The target is an esterase from Prevotellaceae.

Target sequence: MLLKEQKLVIDGRELRIAAHDGARALLIQPVDGHDISELPALLSWTQAHTQVPFAHVALPIQRWNDELTPWPAPPVFGKTPFGAGAAATLELITQRVVPAVCSALHLSSNLPVVTGGYSLAGLFALWAAYQTRFAAVAAASPSVWYPQWLDYAATHTPLTRVVYLSLGDRESRSRTPIMATVDSCMQRQRELFQAQGVTMNYETTAGNHFQDNGIRMVRGFVYALNNLQQLP

Starting binder sequence: MSLEEVIEELNRILRELKRALDRWYDLKEAGAPESELEKAKAEVRRIAARMKKAVKEVAGDDELYDRYRWMVYEMLFEIE

Predicted structure:
Amino acid sequence: MLLKEQKLVIDGRELRIAAHDGARALLIQPVDGHDISELPALLSWTQAHTQVPFAHVALPIQRWNDELTPWPAPPVFGKTPFGAGAAATLELITQRVVPAVCSALHLSSNLPVVTGGYSLAGLFALWAAYQTRFAAVAAASPSVWYPQWLDYAATHTPLTRVVYLSLGDRESRSRTPIMATVDSCMQRQRELFQAQGVTMNYETTAGNHFQDNGIRMVRGFVYALNNLQQLP
Amino acid sequence: MSLEEVIEELNRILRELKRALDRWYDLKEAGAPESELEKAKAEVRRIAARMKKAVKEVAGDDELYDRYRWMVYEMLFEIE
């Protein structure tokens, strides 16, 4: 199978699409410039580890701390606070990106959709799992320390029923106080998903928060694609 | 230099920094002599200094500046 690459502009965002002919799932990943630099490795490794044909869409995020978060919060480093733009981003994905990409690739608009991301984009993927029914979500090193996130997750039931989670084994060794809590936050998130009956895979990866973003995302997408293969 | 080219350069230096940090951890786990451990730490610090300089090219974008500075800040903490 050959991944065919193309670009599509939606709302001033240059989407990078890499797709097999006859893709059976759409993988939507919100990305920054660092994630974009890792796309070649991500695509190569994902393709090497699944037999499921897929289409991957890198959705560039313009205001990282605003577009991926569900409500405002103070900054955790530097001076840029978090905003409440996640709902608009989810609407962009479901109402604009998915239909346009399916049309451009000549695929059904009913194609299974997986969303996934790293760090704050991982938080976005988890939050999105509570808002709508994706075929799966893949959250690598998600920002589960986000203020009020676990309170929200404890009082809501996800619509998405298949979740991949991972965390680096040195991520709680952080000089940033809120990030030092991430191991306990992740343990709580996993307990909530278990109680909520979510089909979940959790993996520990080597390293700190700023290592191996691409391969960590590969693991999540491969899980989601291979889980999809077991559905009728 | 375009913003895209600056980000590509930052990401290249970040990969070098990650490799240098991994090398220090490998030496530490292997029980390498203190002189080798100090050389590896010095290499991490040298690459981090290059990154701190390069990050100034995005100082006009607060969010981008803070994210790359945060990466360097946390990676230097690991070798303290």
């Amino acid at each position: 199978m050959l991944l065919k690459e193309q670009k599509l502009v939606i709302d001033g965002r240059e989407l990078r699409i890499a797709a097999h002919d006859g893709a059976r799932a759409l993988l939507i990943q919100p990305v920054d410039g660092h994630d974009i630099s890792e796309l070649p490795a991500l695509l190569s490794w994902t393709q090497a580890h699944t037999q499921v044909p897929f289409a991957h869409v890198a959705l560039p995020i313009q205001r990282w701390n605003d577009e991926l978060t569900p409500w405002p919060a103070p900054p955790v480093f530097g001076k840029t606070p978090f905003g409440a733009g996640a709902a608009a981003t989810l609407e962009l994905i479901t109402q604009r990106v998915v239909p346009a990409v399916c049309s451009a690739l000549h695929l059904s608009s009913n194609l299974p959709v997986v969303t996934g991301g790293y760090s704050l984009a991982g938080l976005f993927a988890l939050w999105a799992a509570y808002q709508t029914r994706f075929a799966a979500v893949a959250a690598a090193s998600p920002s589960v320390w986000y203020p009020q996130w676990l309170d929200y997750a404890a009082t809501h039931t996800p619509l998405t029923r298949v979740v991949y989670l991972s965390l680096g084994d040195r991520e709680s060794r952080s000089r940033t106080p809120i990030m030092a809590t991430v191991d306990s936050c992740m343990q709580r998130q996993r307990e909530l998903f278990q109680a909520q009956g979510v089909t979940m895979n959790y993996e520990t990866t080597a390293g700190n928060h700023f290592q191996d973003n691409g391969i960590r995302m590969v693991r999540g997408f491969v899980y989601a694609l291979n889980n999809l293969q077991q559905l009728p | 230099m375009s913003l895209e080219e600056v980000i590509e350069e930052l990401n290249r230096i970040l990969r070098e920094l990650k490799r240098a940090l991994d090398r220090w951890y490998d030496l530490k786990e292997a029980g390498a002599p203190e002189s080798e451990l100090e050389k590896a730490k010095a290499e991490v610090r040298r690459i981090a200094a290059r990154m701190k300089k390069a990050v100034k090219e995005v100082a006009g974008d607060d969010e981008l500046y803070d994210r790359y500075r945060w990466m360097v800040y946390e990676m230097l903490f690991e070798i303290e």

All structures here are computed, and the effects on binding are estimates drawn from them that no experiment has tested.

## Round 1: L14V/D22S/R69P

The starting binder is our first template, the best design so far. In its helix 1, L14 rests against target H34 and D22 hydrogen-bonds to target Q211, while R69 in helix 3 lies against target F77. For the L14V/D22S/R69P variant, we'd expect binding to be much weaker than the template's.

No reliable pose emerges, so there are no new contacts to read. Proline is the natural suspect, since it breaks a helix's backbone hydrogen bonding, but this round cannot separate the three mutations.

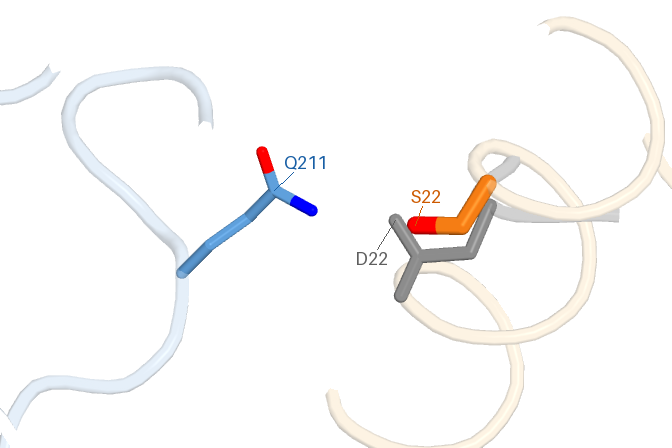
D22S near target Q211, with the variant laid onto the template's pose (old side chain gray, new one orange, target residues blue). Dashes in these pictures mark polar contacts in a single prediction; some don't hold up in repeat predictions, and the text doesn't count them.

## Round 2: D62E

Binder D62, in helix 3, forms a salt bridge with target K79. D62E vs. the template: equivalent predicted binding.

Glutamate makes the same bridge, probably because the flexible lysine accommodates the extra length. The template stays.

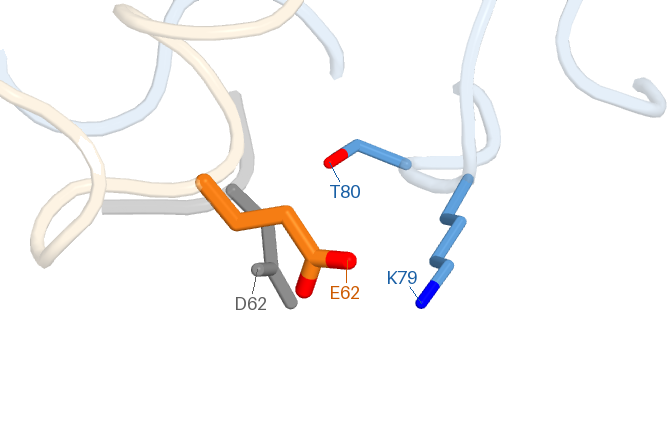
D62E beside target K79 and T80.

## Round 3: R15K

Binder R15, in helix 1, only grazes target S37. R15K is likely a wash for predicted binding.

Lysine keeps both the positive charge and the glancing contact, leaving little to gain or lose. We keep R15.

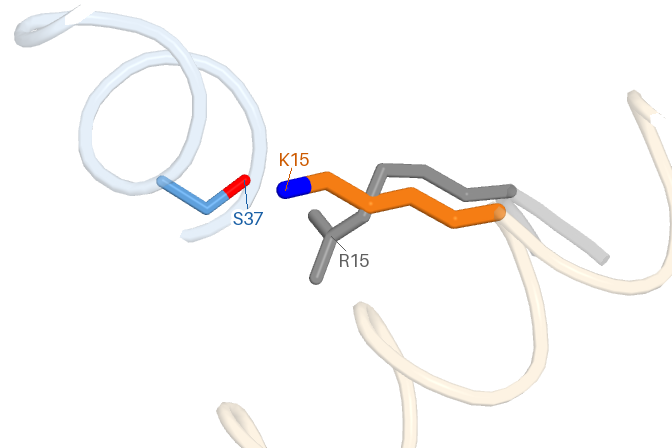
R15K next to target S37.

## Round 4: W70K

Binder W70, in helix 3, nestles among target V76, F77, T176, M179 and F210 and hydrogen-bonds to T176. For W70K, we'd expect weaker binding than the template's.

Lysine still reaches target F77, M179 and F210 but loses V76 and T176. A thin, charged chain probably fills this largely hydrophobic site less well than a broad indole ring. W70 stays.

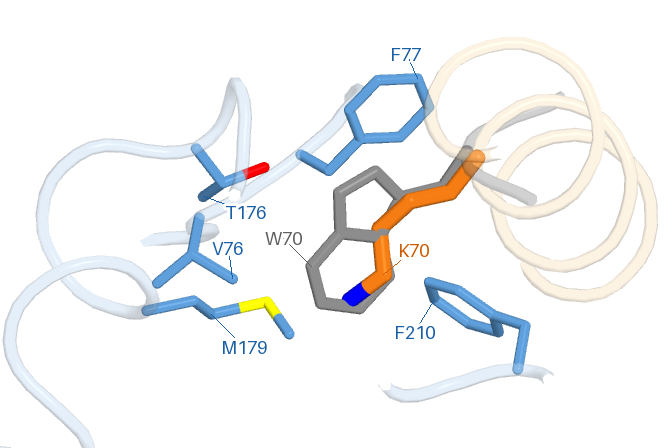
W70K among target V76, F77, T176, M179 and F210.

## Round 5: E80W

E80, the binder's terminal residue, pairs with target R175 in a salt bridge. E80W vs. the template: predicted to bind about equally.

The tryptophan finds no lasting contact, and the mutation is not kept. A salt bridge on a mobile, solvent-exposed chain end is often worth little, which may explain why this one is dispensable.

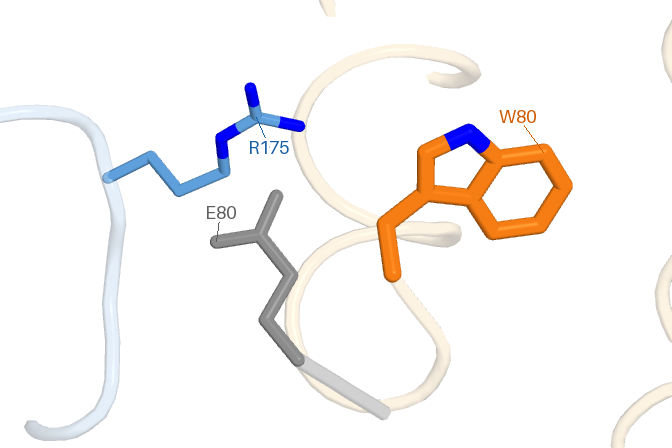
E80W near target R175.

## Round 6: D22S

This time the only residue to change is binder D22, the hydrogen-bond partner of target Q211. D22S is likely a large improvement in predicted binding, and it becomes the template.

Serine hardly meets Q211, but its neighbors gain contacts: binder K18 now lies against target F210, and binder Y25 against G207 and Q211. A few contacts elsewhere fade. A smaller, uncharged residue may let helix 1 settle against this target loop without the cost of stripping water from a carboxylate. The result also points to L14V or R69P as the trouble in round 1.

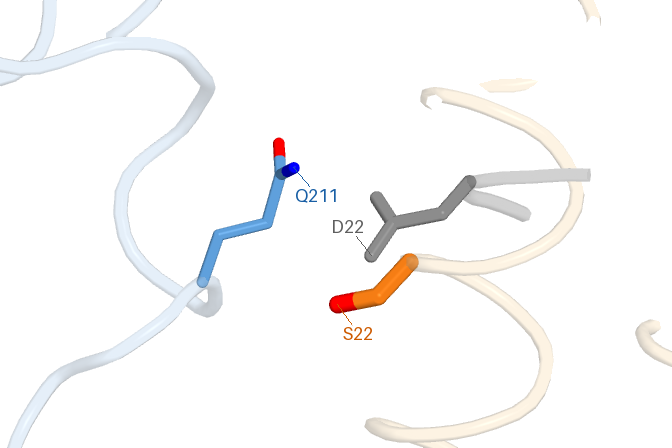
D22S beside target Q211.

## Round 7: D62Y/E74Y/E78M

All three mutations replace acids in helix 3. Binder D62 pairs with target K79, and binder E78 with R170 and R173. Binder E74 hydrogen-bonds to target S174 and T176 and to the backbone of R175 and T176. For this variant, we'd expect binding to be far weaker than the template's.

Y62 has no steady partner, Y74 keeps only a contact with target F210, and M78 just brushes that ring. Losing the E74 network is a plausible cause, since a carboxylate can accept several hydrogen bonds at once, though the other mutations may contribute. None is kept.

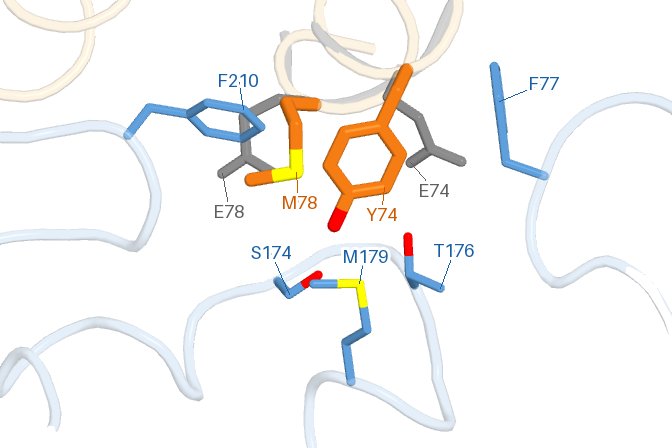
E74Y and E78M near target F77, S174, T176, M179 and F210, with the template laid onto the new pose.

## Round 8: K18I/E63L/E74L

Binder K18 touches target H34 and F210, binder E63 hydrogen-bonds to the backbone of target W64 and N65, and binder E74 holds the S174–T176 loop. K18I/E63L/E74L vs. the template: weaker predicted binding.

The pose shifts. I18 meets target F210 and Q211, L63 meets target Q62, and L74 meets target F77 and F210. These side chains can pack but cannot hydrogen-bond, which again suggests, without isolating it, that position 74 needs a polar group. The template stands.

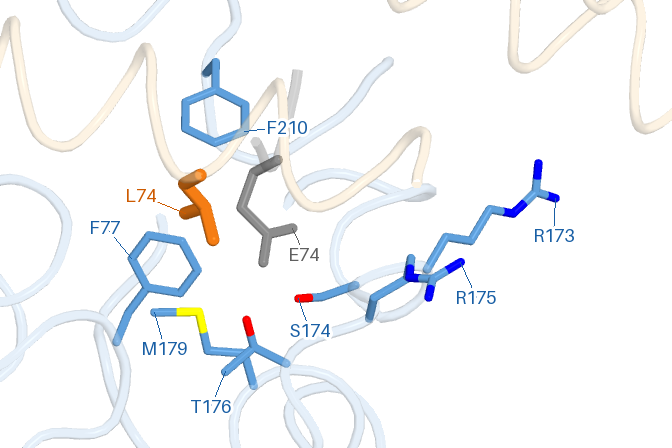
E74L amid target F77, R173 to T176, M179 and F210.

## Round 9: K28Y/D66H/E78R

Binder K28, in helix 1, sits near the like-charged target R170. In helix 3, D66 hydrogen-bonds to the target backbone at K79 and T80, and E78 pairs with target R170 and R173. K28Y/D66H/E78R is likely a major setback for predicted binding.

The variant has no dependable pose and is dropped. R78 would put a positive charge beside two target arginines, and H66 could disrupt the backbone bonds. Either might be responsible, and Y28 cannot be excluded.

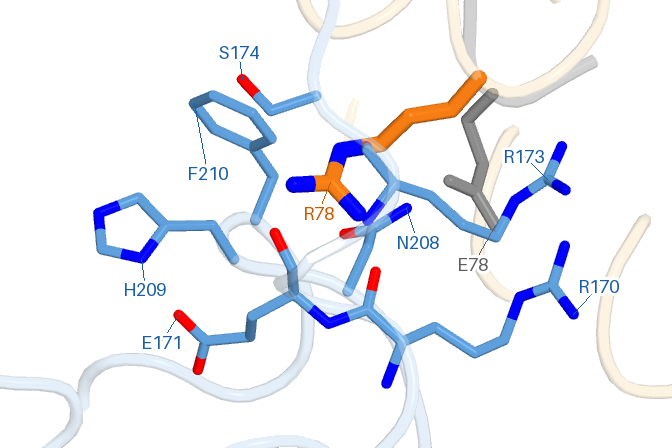
E78R near target R170, R173, N208 and F210, with the variant laid onto the template's pose.

## Round 10: D62Q/E63D/E78Q

Binder D62 and E78 carry the salt bridges to target K79 and to R170 and R173, while binder E63 reaches the backbone of target W64 and N65. For D62Q/E63D/E78Q, we'd expect binding to be stronger than the template's, and all three mutations are carried forward.

Binder Q62 still rests on target K79, the shorter D63 hydrogen-bonds to target T80, and Q78 hydrogen-bonds with the backbone of target R173. The salt bridges are gone, so they seem inessential. Neutral amides may offer polar contact at a lower cost in shedding water, but no single mutation can be credited.

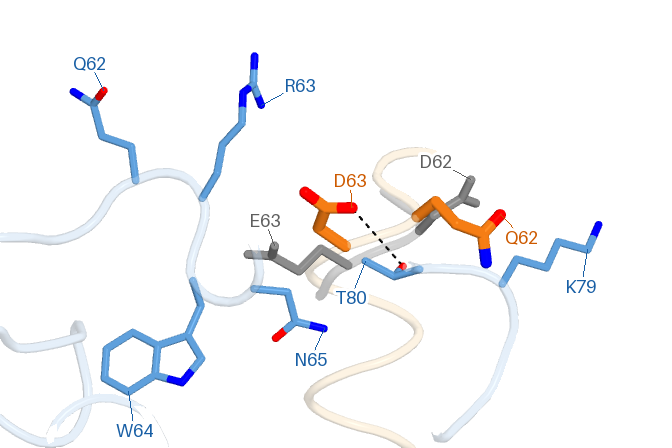
E63D and D62Q near target Q62 to N65, K79 and T80.

## Round 11: L21N/Y25G/Y73Q

Binder L21 skims target N208 and F210, Y25 lies against target G207 and Q211, and Y73 against target F77 and R175. L21N/Y25G/Y73Q vs. the template: comparable predicted binding.

N21 gains a hydrogen bond to target N208, G25 gives up nearly all contact, and Q73 keeps the tyrosine's partners. Either the two rings matter little or the new bond offsets their loss. The template is unchanged.

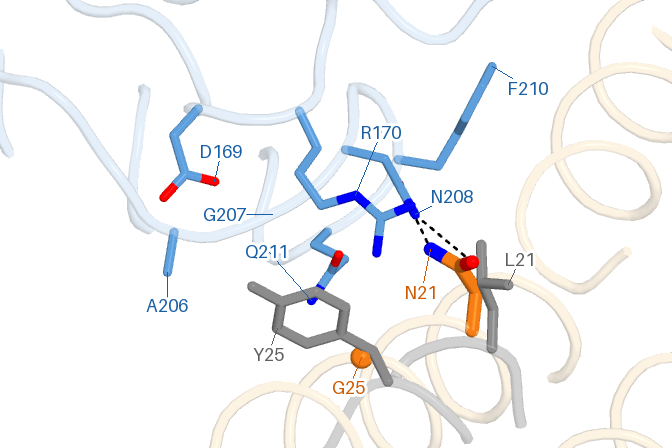
Y25G and L21N near target R170, G207, N208, F210 and Q211.

## Round 12: D26Y

Binder D26, in helix 1, has no consistent partner on the target. D26Y is likely a wash in terms of predicted affinity.

The ring reaches target A206, Q211 and D212, but only lightly, probably burying too little surface to help. We keep D26.

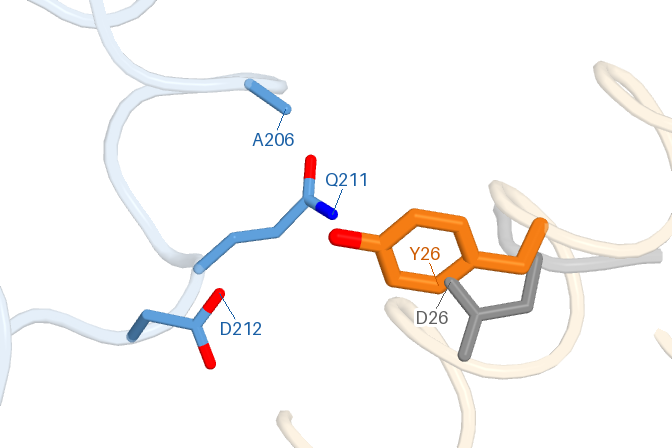
D26Y near target A206, Q211 and D212.

## Round 13: I7V/M75L/F77Y

Binder I7, in helix 1, now makes no steady target contact. In helix 3, M75 presses on target F210, and binder F77 lies along target R173, S174 and R175. For this variant, we'd expect weaker binding than the template's, so it is set aside.

All three positions keep their previous partners or lack of them, although binder Q78 loses a backbone hydrogen bond to target R173. The contacts do not reveal which mutation is responsible.

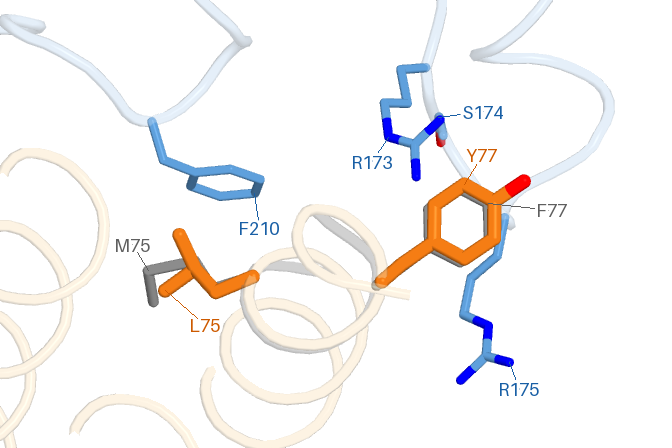
F77Y and M75L beside target R173, S174, R175 and F210.

## Round 14: V6L/M71F/F77Y

Binder V6, in helix 1, has no steady target partner. Binder M71, in helix 3, touches target F210, and binder F77 lines the R173–R175 loop. V6L/M71F/F77Y vs. the template: equivalent predicted binding.

F71 still meets target F210, and Y77 keeps the same loop contacts. Both positions appear to tolerate these aromatic rings, making F77Y a less likely culprit in round 13. The template stays.

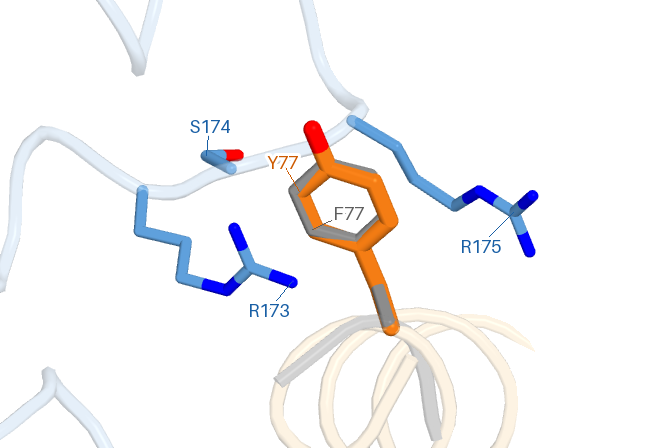
F77Y along target R173, S174 and R175.

## Round 15: M75L

Here binder M75, which presses on target F210, changes alone. M75L is likely a large setback for predicted binding and is not kept.

Leucine still touches F210, and binder Y25 slips off target G207, but the contacts hardly explain so large an effect. Methionine's flexible, unbranched chain may fit against the ring in a way branched leucine cannot. That would also fit round 13, though the penalty there is smaller.

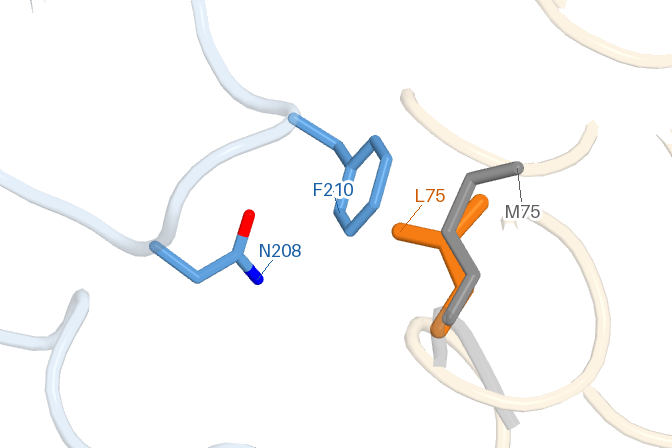
M75L beside target N208 and F210.

## What this target wants from a binder

The best design comes from round 10 and carries D22S/D62Q/E63D/E78Q. It is predicted to bind much more strongly than the starting binder, with a confidently modeled interface.

Final binder sequence: MSLEEVIEELNRILRELKRALSRWYDLKEAGAPESELEKAKAEVRRIAARMKKAVKEVAGDQDLYDRYRWMVYEMLFQIE

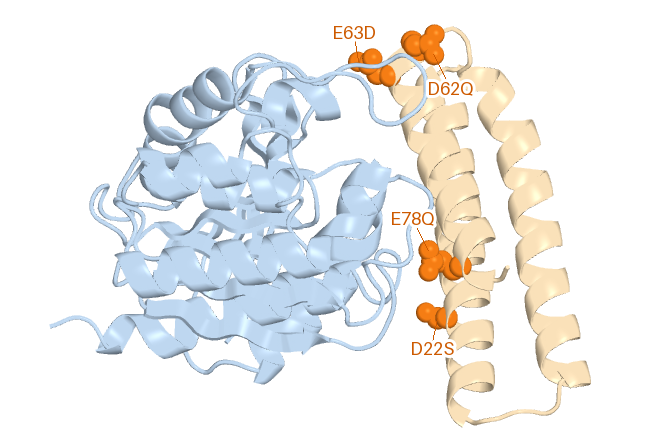
The final complex, with the target pale blue, the binder pale orange and the side chains that differ from the start as orange spheres.

The predictions favor an interface carried mainly by helix 3, with hydrophobic packing around target F210. Binder W70 fills the site between target F77, M179 and F210, and position 75 prefers methionine to leucine. Position 71 appears to accept methionine or phenylalanine.

Around that core, the models favor polar groups that bond to the target's loops: binder E74 at S174–T176 and D66 at K79 and T80, although both were changed only alongside other residues. Binder Q62, D63 and Q78 are favored as a set. In helix 1, small, neutral serine at position 22 gives the clearest predicted gain.

The predictions argue against lysine at 70 and leucine at 75. On the less direct evidence of combined mutations, they also disfavor hydrophobic replacements for E74, a positive charge at 78 and proline within helix 3. Aromatic bulk at peripheral positions 26 and 80 brings no predicted benefit.